# Side-chain replacements in a minibinder against a Pneumocystis deaminase domain

The target was a CMP/dCMP-type deaminase domain-containing protein from Pneumocystis. Its site combined helices and loops, with hydrophobic side chains lying among charged ones. All structures and binding outcomes described here were computed rather than measured.

Target sequence: MNQQTDEYFMKEAIKEANKCTPTKKAFCVGAVIVKNGKIESRGFSRELPNNTHAEECALMKLPDIKIAISAEMYTTMEPCSIRLSGKLPCVNRIIYSGIKRVVFGVKEPNTFVKCTGMSTLRKHGIEVKFIQKMEKECLNIAQQGHS

Starting binder sequence: DISKERLEEFVDFIMFLLELIRKKGLSEKEAIKYFKATSRRIFSNPDEIKQLYEWSVDEIKEKLKKYGKEDDGEYAKEQLELLEKLLEEVAKAQ

In silico complex, binder last:
Amino acid sequence: MNQQTDEYFMKEAIKEANKCTPTKKAFCVGAVIVKNGKIESRGFSRELPNNTHAEECALMKLPDIKIAISAEMYTTMEPCSIRLSGKLPCVNRIIYSGIKRVVFGVKEPNTFVKCTGMSTLRKHGIEVKFIQKMEKECLNIAQQGHS
Amino acid sequence: DISKERLEEFVDFIMFLLELIRKKGLSEKEAIKYFKATSRRIFSNPDEIKQLYEWSVDEIKEKLKKYGKEDDGEYAKEQLELLEKLLEEVAKAQ
């Protein structure tokens, strides 16, 4: 039951990722926020100004931010836990927003910096699921524009 | 016992919350409701929140001044007044 529902919402996040303008220096990521089986917002990489991540965009686009409390997030790529340039990482934004469950399609393909997004989310009591069967599709979309 | 990591988490949470309130245009009532709901998931109780604020208020002030550096600290003052009101409301909610 939850697997088929999770795959449906991951496909919706993939549709968002396909809206990204591909670039060599960044991933194309899509996210949707779901509450009570309904998509409440959608976001994709760089949709909003200042190089925003898909997760941040989805949170900012909620019609009422209180919807995020105990909501579920579907994102095509594991949220980043690295704090660069003083910006709050997406993992922290997810935690502080009140999201209770995160489903992602591909682990961040970075061999230089170990991403701890999944473990950090779990440490704060957030349920995390990796949909391995959709990994190739999510990765191909994320790397659009990469040579 | 308050760790350095816990203080950093609190400061990050507060900065996120204040940024969100401003960007989403939350009313004071909406902000209070949201703060109560989210802080309960992250912090143990109002006493912990009070301690974390007491230990971090100077750092929060400095970060807020960076956001409003052209307005002689008016932004920071307004945001701190809102924050202290939010903290008072959490204290009542125990």
């Amino acid at each position: 039951m939850n697997q088929q529902t999770d795959e449906y919402f991951m496909k919706e996040a993939i549709k968002e990722a396909n809206k990204c303008t591909p670039t060599k220096k960044a991933f194309c990521v899509g996210a949707v926020i779901v509450k009570n089986g309904k998509i409440e917002s959608r976001g994709f990489s760089r949709e909003l100004p200042n190089n925003t991540h898909a997760e941040e965009c989805a949170l900012m686009k909620l019609p009422d931010i209180k919807i995020a409390i105990s909501a579920e997030m579907y994102t095509t790529m594991e949220p980043c836990s690295i704090r660069l340039s003083g910006k709050l990482p997406c993992v922290n934004r997810i935690i502080y927003s009140g999201i209770k469950r995160v489903v992602f399609g591909v682990k961040e393909p970075n061999t230089f910096v170990k991403c701890t997004g999944m473990s950090t989310l779990r440490k704060h009591g957030i349920e995390v699921k990796f949909i391995q069967k959709m990994e190739k599709e999510c990765l191909n979309i994320a790397q659009q524009g990469h040579s | 016992d308050i760790s350095k990591e816990r203080l950093e988490e609190f400061v990050d949470f507060i900065m996120f919350l204040l940024e969100l309130i401003r960007k989403k245009g939350l009313s004071e009532k909406e902000a209070i409701k949201y703060f109560k709901a989210t802080s309960r998931r992250i912090f143990s109780n109002p006493d912990e929140i009070k301690q974390l604020y007491e230990w971090s208020v100077d750092e929060i002030k400095e970060k807020l001044k960076k956001y409003g550096k052209e307005d002689d600290g008016e932004y920071a003052k307004e945001q701190l007044e809102l924050l202290e009101k939010l903290l008072e409301e959490v204290a009542k909610a125990q």

The 94-residue binder faced the site with helices 1 (including positions 4 to 24) and 2 (including 33 to 42). Each candidate was built from the working design, the best so far, and compared with it. Replacements refer to the binder, and their contact partners belong to the target.

## D to L at position 12, F to M at 16, R to Q at 41, K to W at 63

D12 formed a salt bridge with target R83, F16 lay against target L88, R93, Y96 and S97, and R41 hydrogen-bonded to the target G98 backbone. K63, in helix 3, had no lasting contact. In silico, affinity fell sharply. No reliable pose emerged, so no single replacement could be blamed.

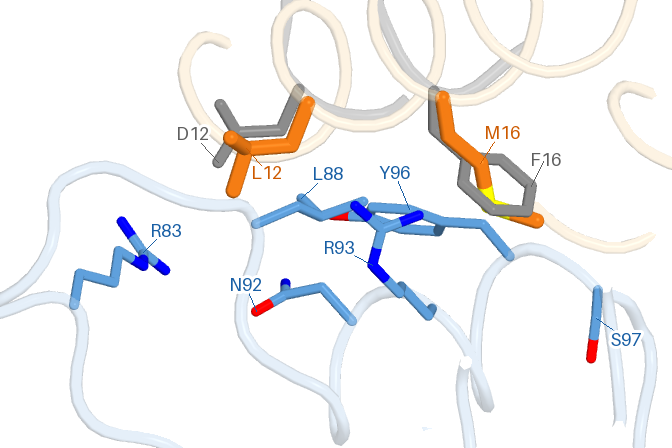
Binder replacements F to M at position 16 and D to L at 12 near target R83, L88 and Y96, with old side chains gray, new ones orange and target residues blue. Each close-up shows one of several predicted models, with close polar atoms joined by dashes; only those that persist from model to model count as bonds in the text.

## E to D at position 9, F to S at 13, L to M at 26, K to E at 33

E9 hydrogen-bonded to target Y96 and H124, and F13 rested on that tyrosine. L26, in a loop, met target I65, while K33 grazed target K66. The predicted complex was looser. S13 gained a hydrogen bond to target Y96, but D9 and M26 made only marginal contact and E33 none, suggesting that packing had thinned overall.

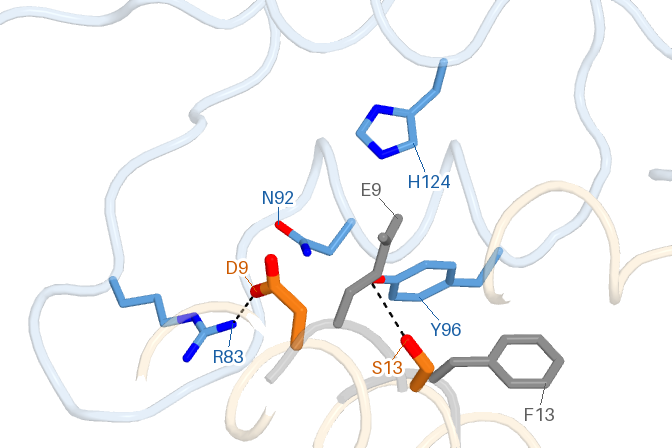
E to D at position 9 and F to S at 13, near target Y96 and H124.

## E to S at position 9, E to M at 19, K to R at 23, I to G at 42

E9 and I42 both touched target Y96, E19 paired with target R93, and K23 lay on target M60. With these replacements, the binder was predicted to underperform badly, and its placement was uncertain. Losing a salt bridge and putting flexible glycine in a helix may both have contributed.

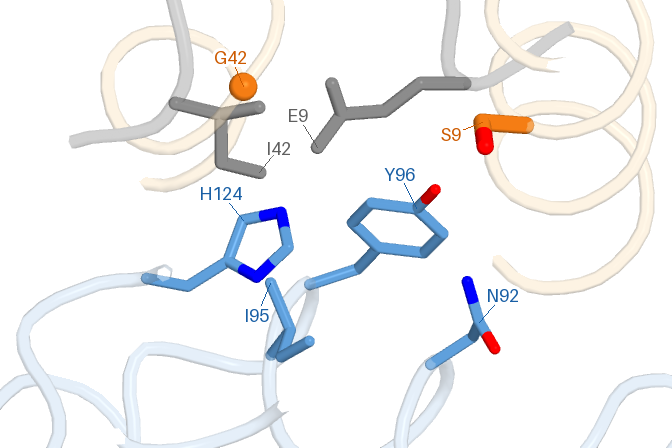
E to S at position 9 and I to G at 42, near target Y96 and H124.

## F to L at position 13, L to F at 20, K to M at 24, K to D at 33

F13 contacted target Y96, L20 touched target M60 and I65, and K33 brushed target K66. K24 hydrogen-bonded to the backbone of target M60 and L62. Computed binding was much weaker, with no dependable pose to show why.

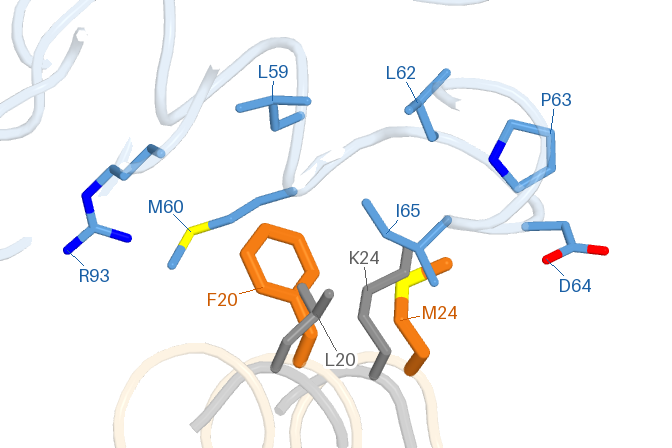
K to M at position 24 and L to F at 20, near target M60, L62 and I65.

## E to D at position 9

E9 lay against target Y96, sharing a backbone hydrogen bond with it, and also bonded to target H124. Shortening the side chain brought a predicted improvement, and this candidate became the working design. D9 kept only the backbone bond, and binder T38 left target I69, so the contacts did not explain the gain.

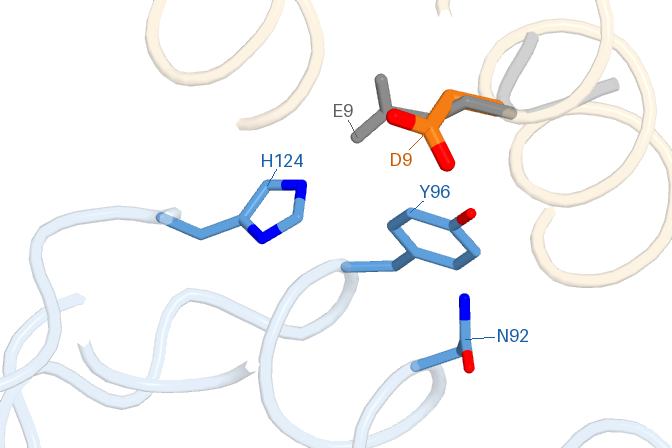
E to D at position 9, near target N92, Y96 and H124.

## K to M at position 24

K24 donated hydrogen bonds to the backbone of target M60 and L62. When assessed, the candidate was predicted to fall far short of the working design. M24 settled against target L62, D64 and I65, but methionine cannot donate those bonds, and here its packing apparently did not compensate.

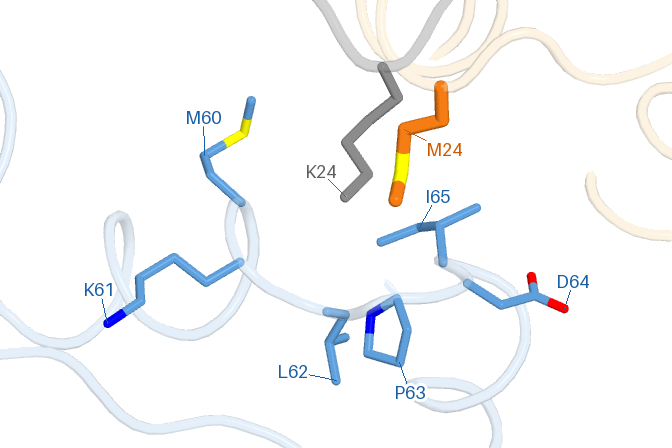
K to M at position 24, near target M60, L62 and I65.

## K to E at position 23

K23 rested on target M60. In silico, affinity was about on par with the working design, which was retained. E23 kept the contact, suggesting that it depended on the side chain's hydrocarbon stem more than its charge.

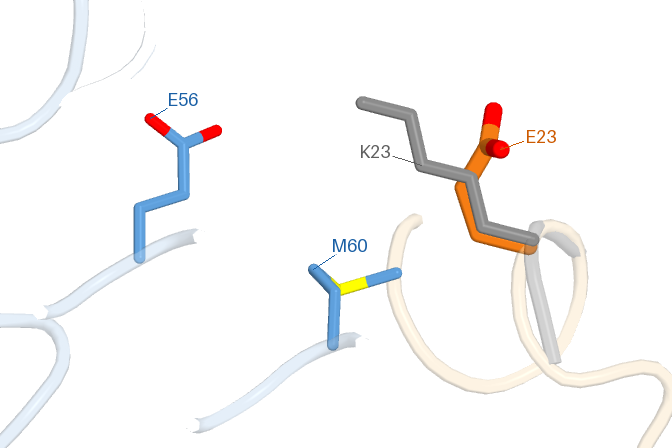
K to E at position 23, near target E56 and M60.

## D to W at position 12

D12 paired with target R83 and touched target L88 and Y96. The modelled complex was looser. W12 met the same leucine and tyrosine, so it had seemingly surrendered the salt bridge without finding new partners.

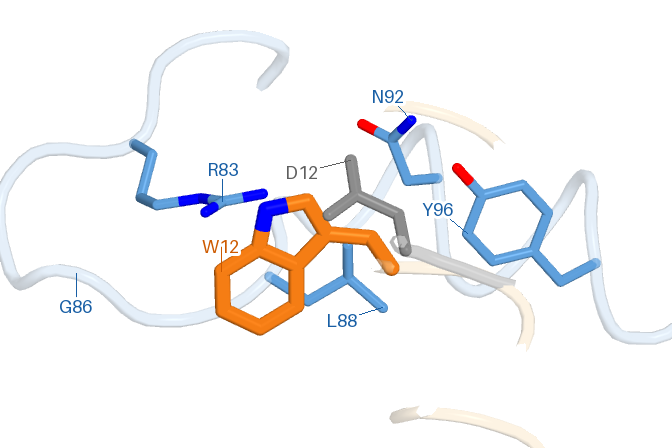
D to W at position 12, near target R83, L88 and Y96.

## D to Y at position 12

This replacement also concerned the aspartate paired with target R83. With tyrosine in place, the binder was predicted to underperform. Y12 lay on target L88 and Y96, while binder D9 bonded to target H124 and T38 regained target I69. These gains apparently did not offset the lost charge pair.

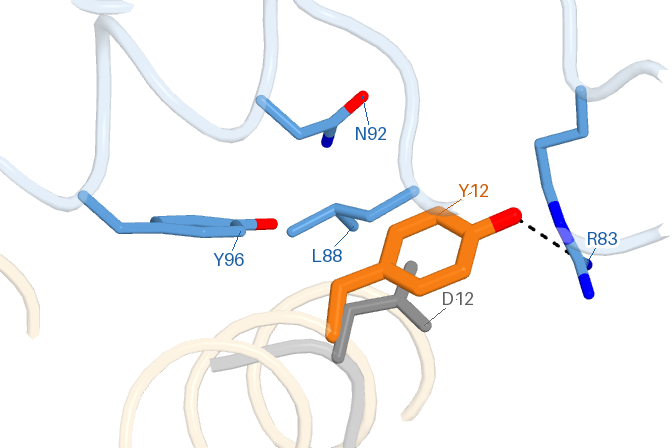
D to Y at position 12, near target R83, L88 and Y96.

## D to S at position 12, F to A at 16, Y to R at 34, A to L at 37

D12 and F16 both contacted target L88 and Y96. Y34 lay across target I65, K66 and I69 and bonded to the target S97 backbone, while A37 grazed target I69. Computed binding was far weaker, and no pose was trustworthy. Removing two broadly packed aromatic rings was a plausible cause.

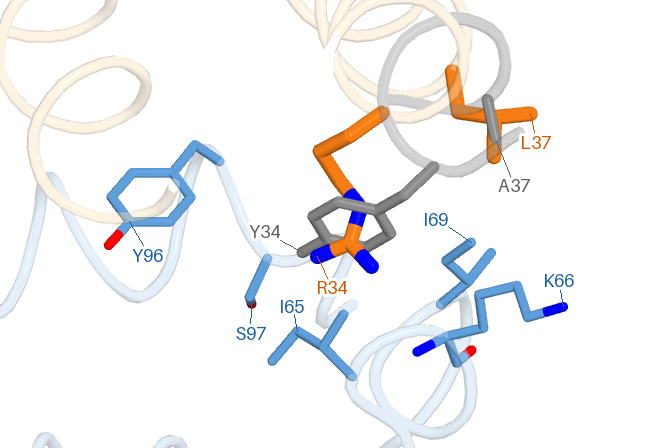
Y to R at position 34 and A to L at 37, near target I65, I69 and S97.

## D to E at position 12, E to D at 19, Y to I at 34, R to L at 41

D12 held target R83, Y34 spanned target I65, I69 and S97, and R41 touched target G98. E19 had no stable partner in this design. The predicted outcome was a steep decline, without a settled pose. Isoleucine lacks tyrosine's reach and hydroxyl, although that replacement was not isolated.

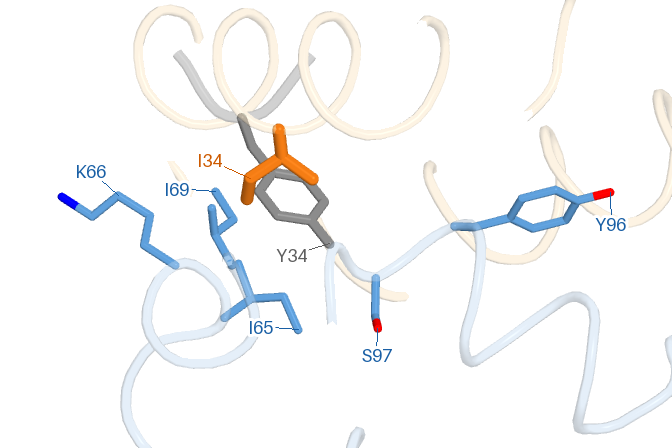
Y to I at position 34, near target I65, I69 and S97.

## E to H at position 19, K to E at 24, L to Q at 26, R to Q at 41

E19 was unpartnered, K24 bonded to the target backbone, L26 touched target I65, and R41 met target G98. On assessment, the binder was predicted to perform much worse and could not be placed reliably. Glutamate facing backbone carbonyls and polar glutamine beside an isoleucine may both have been unfavorable.

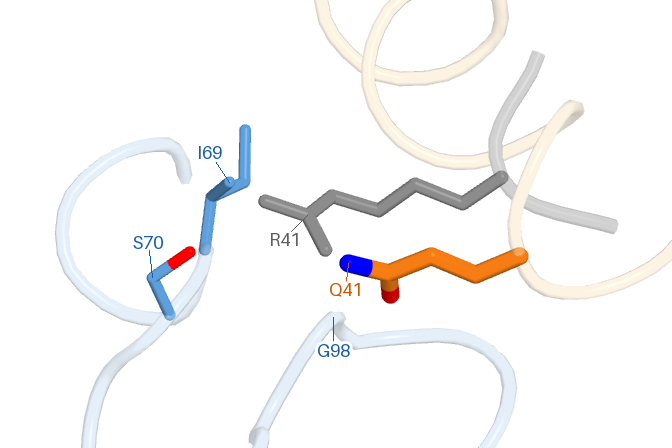
R to Q at position 41, near target I69, S70 and G98.

## D to H at position 9, K to R at 23, A to I at 37, E to Q at 70

D9 shared a backbone bond with target Y96, K23 lay on target M60, and A37 skimmed target I69. E70, in a loop, lacked a regular contact. In silico, affinity improved, and all four replacements were carried forward. H9 added packing and a further hydrogen bond to target Y96, R23 paired with target E56 despite lying near target R93, and I37 packed against target I69. Any of these could have helped, whereas Q70 remained unengaged.

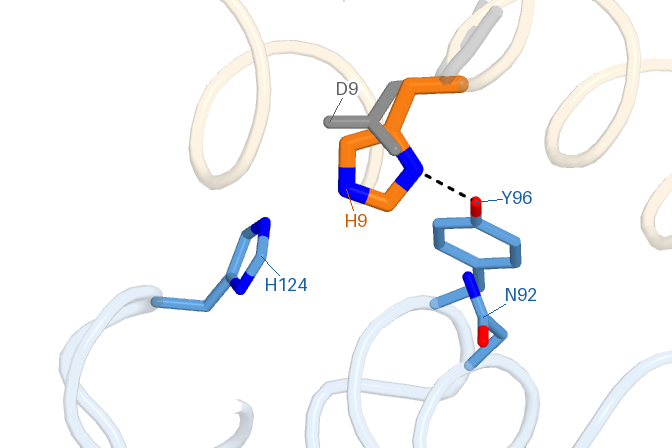
D to H at position 9, near target N92, Y96 and H124.

## K to E at position 4, H to E at 9, L to M at 26, I to E at 37

K4 had no persistent contact, while H9, L26 and I37 lay against target Y96, I65 and I69, respectively. The predicted complex was looser. E9 kept only the backbone bond, M26 and E37 hardly reached the target, and binder Y34 lost target I69 and S97. Poorer cover of the hydrophobic surface was the likely cause.

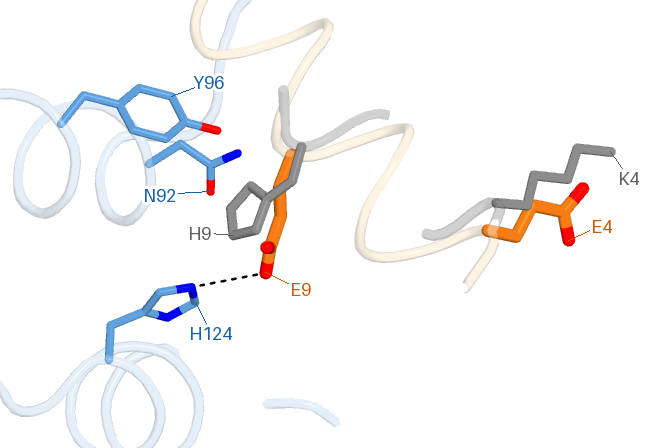
H to E at position 9 and K to E at 4, with target N92, Y96 and H124.

## F to M at position 13, E to Y at 19, K to Y at 24, I to F at 42

F13 and I42 touched target Y96, E19 again paired with target R93, and K24 bonded to the target backbone. With these replacements, the binder was predicted to underperform severely. The new rings may have crowded the interface, but no credible pose was available to confirm this.

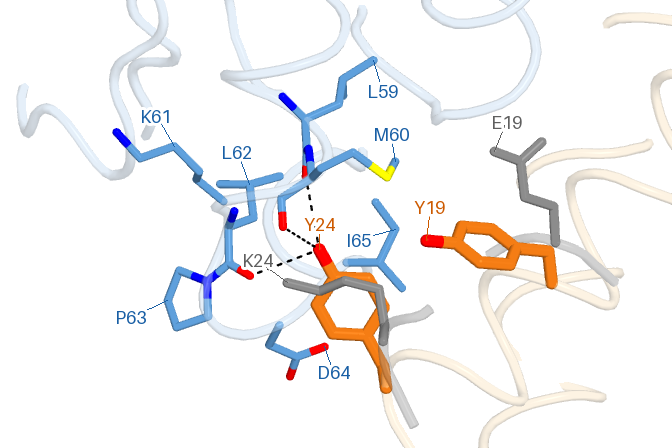
K to Y at position 24 and E to Y at 19, near target M60, L62 and I65.

## D to W at position 12, M to Q at 15, K to M at 24, L to V at 86

D12 paired with target R83, and K24 bonded to the backbone of target M60 and L62. Neither M15 nor L86, in helix 4, made sustained contact. Computed binding was tighter, and this became the working design. W12 now reached target K87 and P89 as well as L88 and Y96, while M24 covered target M60, L62 and I65. Binder Y34 and T38 gained hydrogen bonds to the target backbone. W12 and M24 had each lowered predicted affinity alone, so their value probably depended on each other or on other replacements, including those inherited.

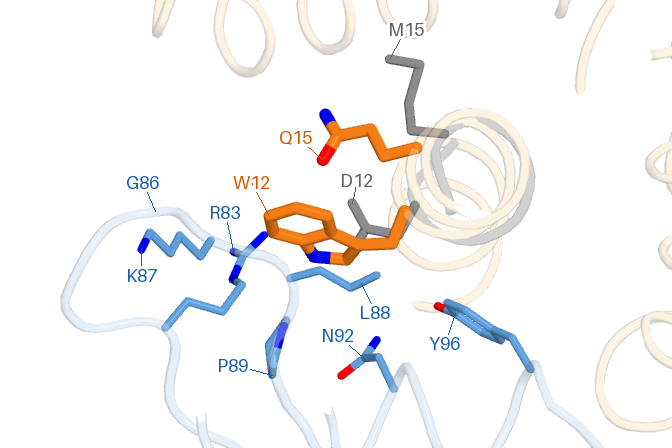
D to W at position 12 and M to Q at 15, with target K87, L88, P89 and Y96.

## F to K at position 13, L to N at 20, R to Q at 41, Q to N at 70

F13 touched target Y96, L20 met target I65, and Q70 grazed target K87. R41 bonded to the backbone of target I95 and I99. The predicted result was a large decline, with no convincing pose. Making two hydrophobic contacts polar while shortening the arginine may have undermined both helices' hold.

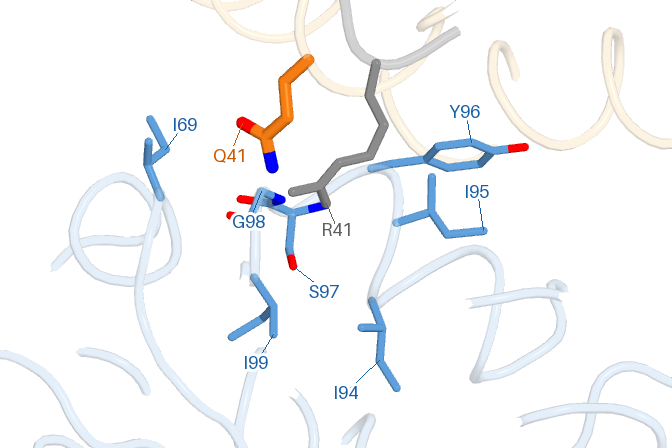
R to Q at position 41, laid onto the earlier design's pose, near target I95, G98 and I99.

## The final design and the preferences of the site

The best design carried H9, W12, Q15, R23, M24, I37, Q70 and V86. Its predicted binding far exceeded that of the starting binder, and its interface was modelled with confidence.

Final binder sequence: DISKERLEHFVWFIQFLLELIRRMGLSEKEAIKYFKITSRRIFSNPDEIKQLYEWSVDEIKEKLKKYGKQDDGEYAKEQLELLEKVLEEVAKAQ

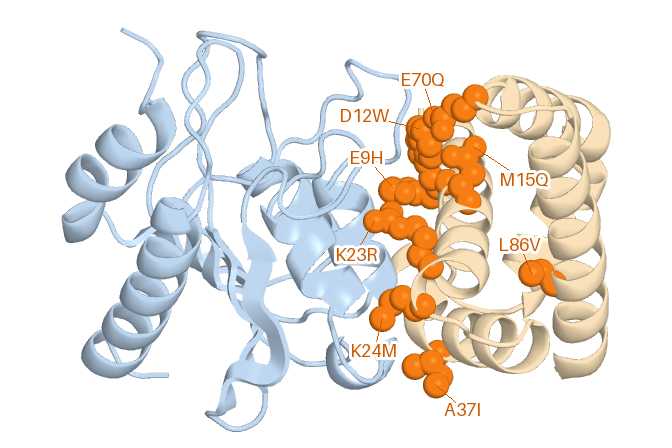
The final complex, with the target pale blue, the binder pale orange and side chains that differ from the start as orange spheres.

The predictions favored enclosing target Y96 with the rings of binder H9, W12, F13 and F16, together with I42. They also favored hydrophobic L20, M24 and L26 around target I65, and Y34 and R41 as long side chains able to hydrogen-bond to the target backbone. Binder E5, E19 and R23 supplied opposite charges to target K123, R93 and E56, respectively. Most of these preferences were inferred from contacts and grouped replacements.

The predictions argued against shrinking the rings at positions 13, 16 and 34 or making the hydrophobic contacts polar, although these changes were only tested in groups. At positions 12 and 24, they favored keeping aspartate and lysine over a lone bulky or hydrophobic replacement. Tryptophan and methionine were favored there only in a combination where they packed more broadly against the target.